The target is the dynein light chain from Basidiomycota, and the chain used here may be only one domain of it.

Target sequence: MSEKVDTSNETSVATKDGLGSAPKAIIKNVDMSEEMQQESVDIASHALEKFNVEKDIAAQIKKEFDRRHGPTWHVVVGKNFGSYVTHETKHFIYFYVGSLAILIWKS
Starting binder, the first parent: QKKPTFAFAPDDASEEDREELEEFFEELAELLENESNREALDEILRELFGEDYLDGLSAGHVPFSVLLKRYKKDKKRYRRILRELRRRQ

Every structure and every binding outcome below was computed, and none of it was measured in a lab.

### Step 1: T5V with E19R

With T5V in the first strand and E19R in the first helix, the modelled interaction stayed about as strong as before, so the parent was kept. T5 had a hydrogen bond to the target's N29, which V5 lost. V5 kept the backbone pairing with the target's V85 and the contact with its H87 and F92. Position 19 had no steady target contact before or after. Valine is about as big as threonine, which probably explains why so little changed.

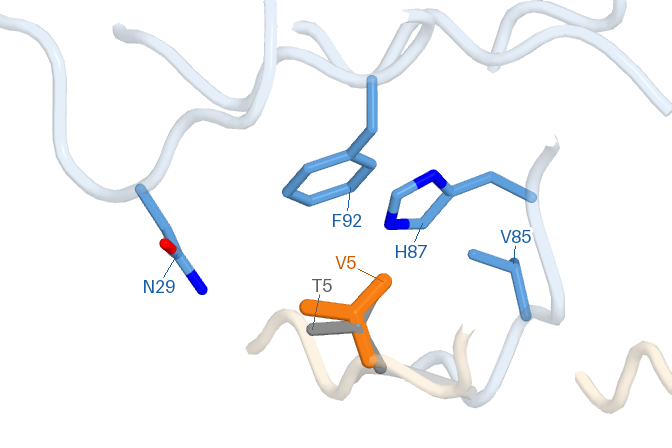
T5V close-up, with the old side chain in gray, the new one in orange, and target residues N29, V85, H87 and F92 in blue. Here and below, any dashes link polar atoms that lie close in one sampled model; the text counts only contacts that most of the models share.

### Step 2: D12T with F49H

D12T in a loop and F49H in the second helix came together, and the predicted interaction got far weaker. The parent stayed. F49 had rested against the target's S83 and Y84, while D12 only grazed N80. The variant gave no trustworthy pose, so its contacts can't be compared. Swapping a greasy ring for a more polar one may have hurt, but the pair can't be separated.

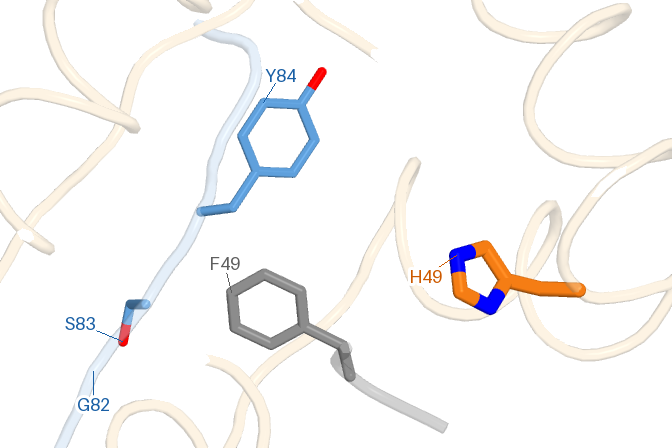
F49H, with the variant laid onto the earlier design's pose, beside target residues G82, S83 and Y84.

### Step 3: L45I

L45I, in the second helix, left the modelled interaction about where it was, and the parent did not change. Leucine and isoleucine both sat against the target's Y84. Elsewhere, the binder's T5 swapped its hydrogen bond from the target's N29 to H87, and L32 lost its contact with Y84. The two side chains are equally greasy and equal in size, which likely explains the small effect.

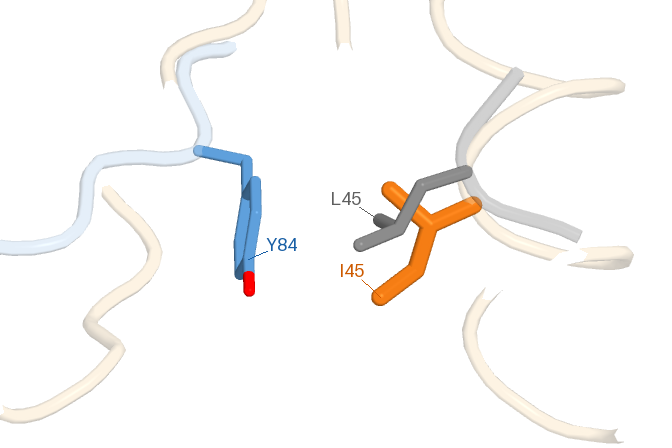
L45I close-up, with target residue Y84.

### Step 4: T5V with D11G

T5V returned, this time with D11G in the loop after the first strand, and the modelled interaction got stronger. Both replacements were carried into the new parent. V5 again gave up the bond to the target's N29 and kept its other contacts. D11 had leaned on the target's N80; G11 instead paired backbone to backbone with K79. Glycine's flexibility may have allowed that pairing. T5V had shown no gain alongside E19R, which hints that D11G mattered, but neither replacement was tested alone.

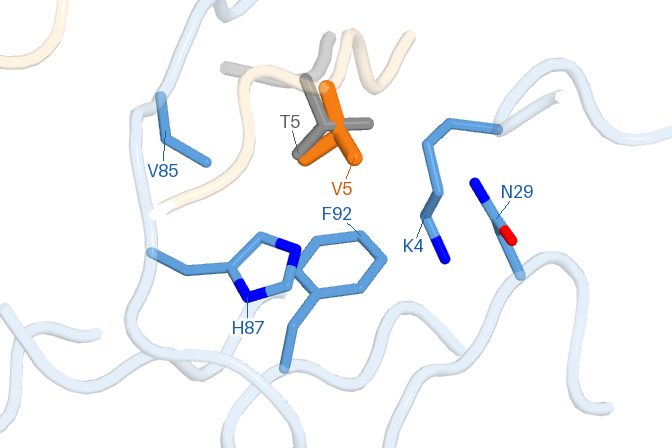
T5V close-up, with target residues K4, N29, V85, H87 and F92.

### Step 5: A59G

A59G, in the second strand, made no real difference to the predicted interaction, so the parent stood. A59 had rested on the target's V85, and G59 had only a loose contact with Y84. Alanine's side chain is a single methyl group, so there was probably little to lose here.

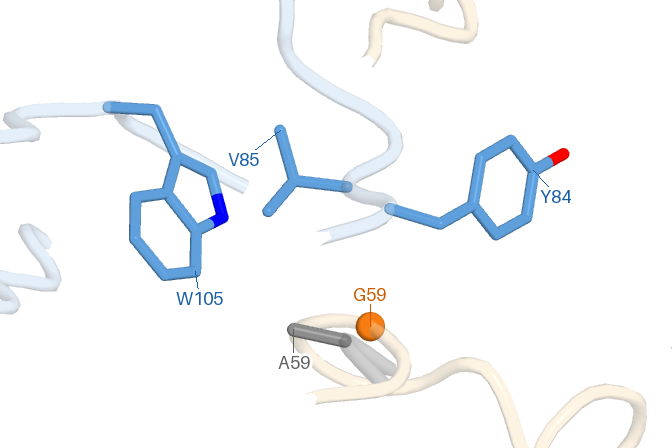
A59G close-up, with target residues Y84, V85 and W105.

### Step 6: A9S

A9S, near the end of the first strand, made the modelled interaction far weaker, and the parent was kept. On paper S9 looked richer: it kept the backbone pairing with the target's F81 and the contact with K79 and F81, and its side chain added hydrogen bonds to K79's backbone and to Y96. The contacts therefore don't explain the drop. One possibility is that burying a polar hydroxyl cost more than the new bonds returned.

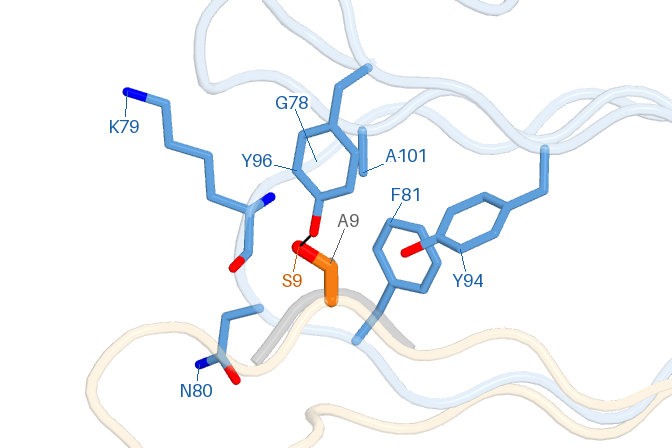
A9S close-up, with target residues G78, K79, N80, F81, Y94, Y96 and A101.

### Step 7: F8L

F8L, also in the first strand, gave a stronger predicted interaction and joined the parent. F8 had rested on the target's G82, and L8 did not. The backbone hydrogen bond from position 8 to the target's Y94 survived. The listed contacts don't account for the gain, though a smaller greasy side chain may simply have been easier to place.

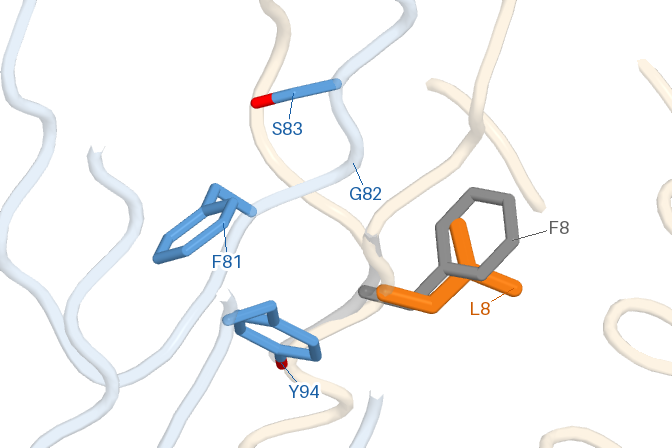
F8L close-up, with target residues F81, G82, S83 and Y94.

### Step 8: S58E

S58E, in the loop leading into the second strand, left the modelled interaction roughly level, and the parent remained. S58 had only light contact with the target's Y84, V85 and T86. E58 lay more firmly against Y84 and made a backbone hydrogen bond to T86. No target residue of opposite charge was among its contacts, which may be why the added charge brought no benefit.

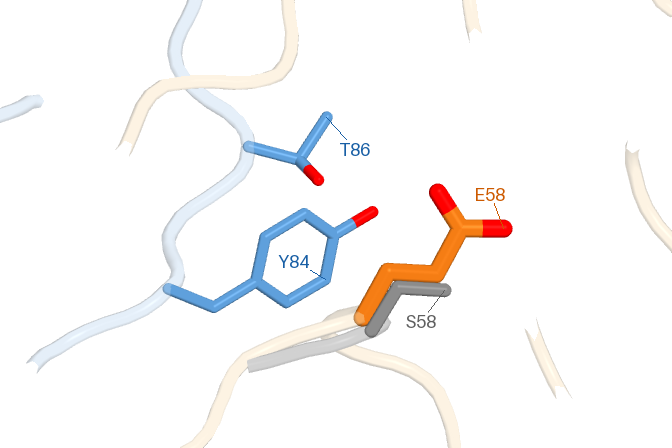
S58E close-up, with target residues Y84 and T86.

### Step 9: F6Y with A7M

F6Y and A7M, neighbors in the first strand, came together, and the computed interaction turned far weaker. The parent held. F6 had sat squarely on the target's Y84, while Y6 touched S83 and Y84 only lightly. M7 kept A7's backbone pairing with S83 and its contact with Y94 and L103, and also reached F92. The binder's Y53 lost its contact with Y84. Methionine's extra bulk may have been a problem, but this step can't say which replacement did the damage.

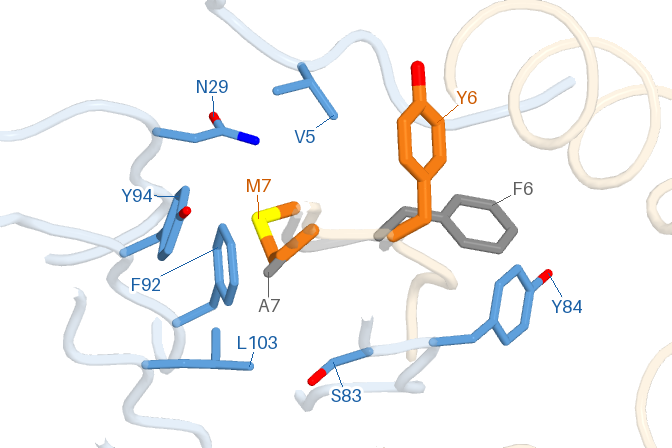
A7M and F6Y close-up, with target residues V5, N29, S83, Y84, F92, Y94 and L103.

### Step 10: K2H

K2H, at the start of the first strand, barely moved the predicted interaction, and the parent was unchanged. K2 had lain along the target's T86 and H87. H2 did the same and added E88, while the binder's A59 regained contact with V85. Both side chains are polar and can reach across this stretch, which may be all the position needs.

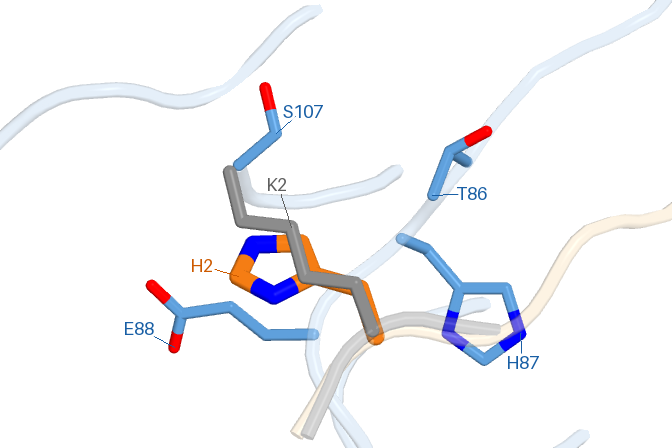
K2H close-up, with target residues T86, H87, E88 and S107.

### Step 11: L57A

L57A, in the loop before the second strand, brought no clear change in the modelled interaction, so the parent stayed. L57's listed contact was a backbone hydrogen bond to the target's T86. A57 lacked it and only brushed Y84, T86 and W105. Leucine's larger side chain seems to have contributed little here.

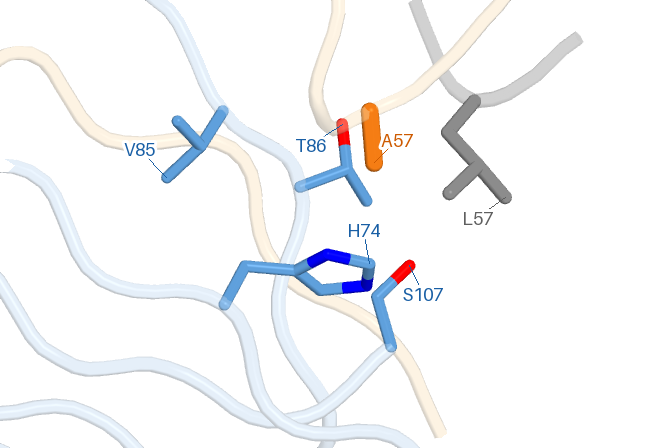
L57A close-up, with target residues H74, V85, T86 and S107.

### Step 12: A59I

A59I went back to the second-strand position seen in step 5, and once more the predicted interaction held about level. The parent kept its alanine. Both A59 and I59 had only slight contact with the target's Y84, so the extra greasy bulk apparently found nothing to rest on.

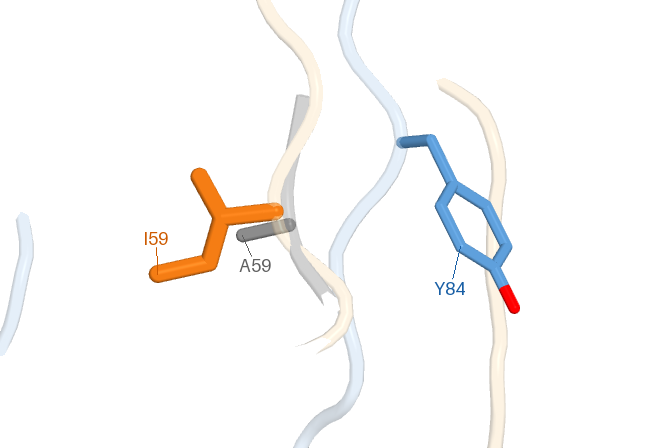
A59I close-up, with target residue Y84.

### Step 13: V5P

V5P, in the middle of the first strand, left the modelled interaction far weaker, and the parent kept V5. P5 was still modelled with the backbone pairing to the target's V85, but it touched Y84 and V85 rather than H87 and F92. Farther up the strand, Q1 lost its backbone bonds with the target's T89, and K2 lost its contact with T86. Proline's rigid ring probably disturbed the strand.

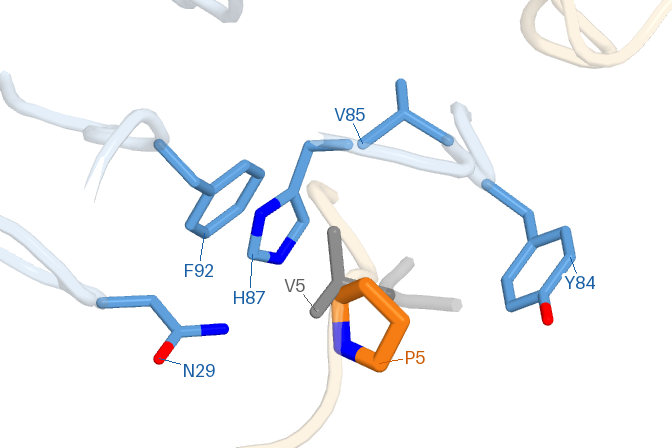
V5P close-up, with target residues N29, Y84, V85, H87 and F92.

### Step 14: G60A

G60A, in the second strand, produced a stronger modelled interaction and entered the parent. Position 60 kept its backbone pairing with the target's Y84. The visible change was next door, where the binder's H61 moved off the target's V76 and F81 and onto S83. Alanine is less flexible than glycine, so it may have steadied the strand.

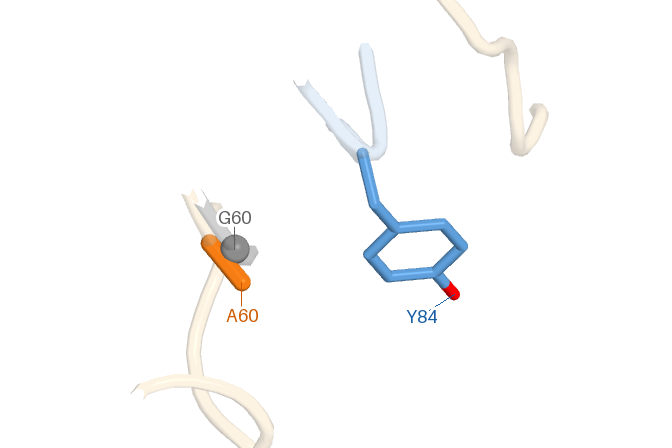
G60A close-up, with target residue Y84.

### Step 15: A7G with A9I

A7G and A9I, both in the first strand, were combined, and the predicted interaction became far weaker. The parent was retained. A7 had touched the target's Y94 and L103, and A9 had touched K79 and F81, each with backbone pairing as well. No reliable pose came out, so the new contacts are unknown. One side chain shrank and the other grew, and this step can't divide the blame.

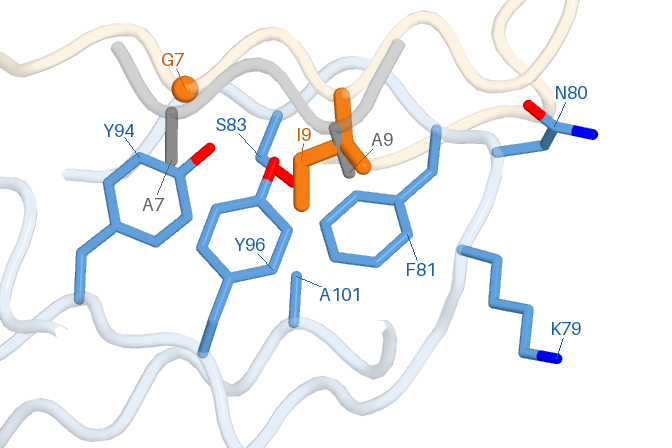
A9I and A7G close-up, with target residues K79, N80, F81, S83, Y94, Y96 and A101.

### Step 16: H61Q

H61Q, in the second strand, made the computed interaction weaker, and the parent kept its histidine. H61 had a hydrogen bond to the target's S83 and lay against S83 and W105. Q61 lost all of that and rested on V76 and F81 instead. Glutamine has no aromatic ring to set against W105, which may be part of the reason.

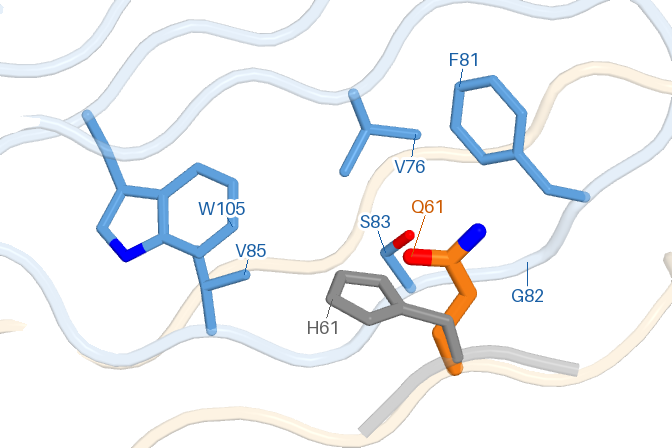
H61Q close-up, with target residues V76, F81, G82, S83, V85 and W105.

### Step 17: L57S

L57S revisited the loop position from step 11, and the modelled interaction was again about unchanged, leaving the parent as it was. L57 had only grazed the target's T86, and S57 had no steady contact. Elsewhere, the binder's L67 gained contact with G82, while its E26 came near the like-charged D6. With so little contact at stake, a polar side chain was probably harmless.

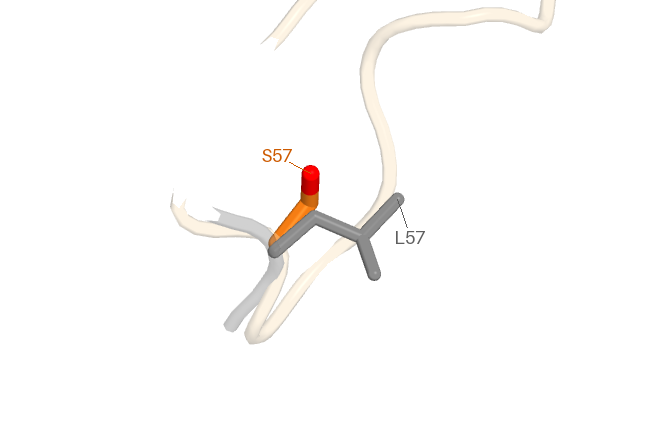
L57S close-up, where no target residue is close enough to be drawn.

### Step 18: A7G

A7G, now on its own, made the predicted interaction far weaker, so the parent kept A7. G7 held the backbone pairing with the target's S83 but lost the contact with Y94 and L103. Since nothing else was replaced, the loss traces to this one methyl group, probably through its greasy contact.

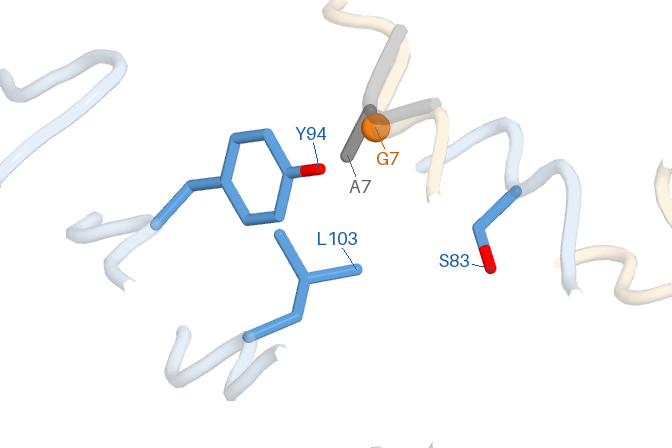
A7G close-up, with target residues S83, Y94 and L103.

### The final design

The best design overall was the last parent, carrying T5V, D11G, F8L and G60A. Its predicted binding was far stronger than the starting binder's.

Final sequence: QKKPVFALAPGDASEEDREELEEFFEELAELLENESNREALDEILRELFGEDYLDGLSAAHVPFSVLLKRYKKDKKRYRRILRELRRRQ

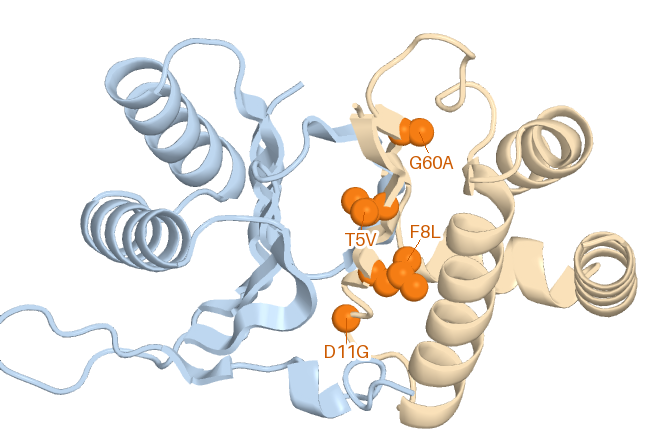
The whole final complex, with the target in pale blue, the binder in pale orange, and the side chains that differ from the start as orange spheres.

### What this target wants from a binder

The predictions favor a binder whose two strands pair with the target's backbone. In the final model, binder positions 1, 3, 5, 7 and 9 pair with the target's T89, H87, V85, S83 and F81, and positions 58, 60 and 62 pair with T86, Y84 and G82. Pairing alone was not enough, though, since A9S, V5P and A7G kept theirs and still fell far behind.

The first strand was the most sensitive. Position 7 needs alanine's small greasy side chain: glycine failed alone, and methionine failed alongside F6Y. Position 9 also favors alanine over serine, while isoleucine was tried only together with A7G. Position 5 accepts valine, but proline should be avoided. At position 8, leucine was preferred to phenylalanine.

In the second strand, alanine beat glycine at position 60, and histidine beat glutamine at 61, where it meets the target's S83 and W105. Glycine at 11 looks favorable, though it arrived with T5V. Aromatic side chains at 6 and 49 sit on the target's Y84 and are best left as phenylalanine, with some doubt, because both were replaced only in pairs.

Positions 2, 45, 57, 58 and 59 tolerated everything tried there, so they offer freedom but showed little to gain.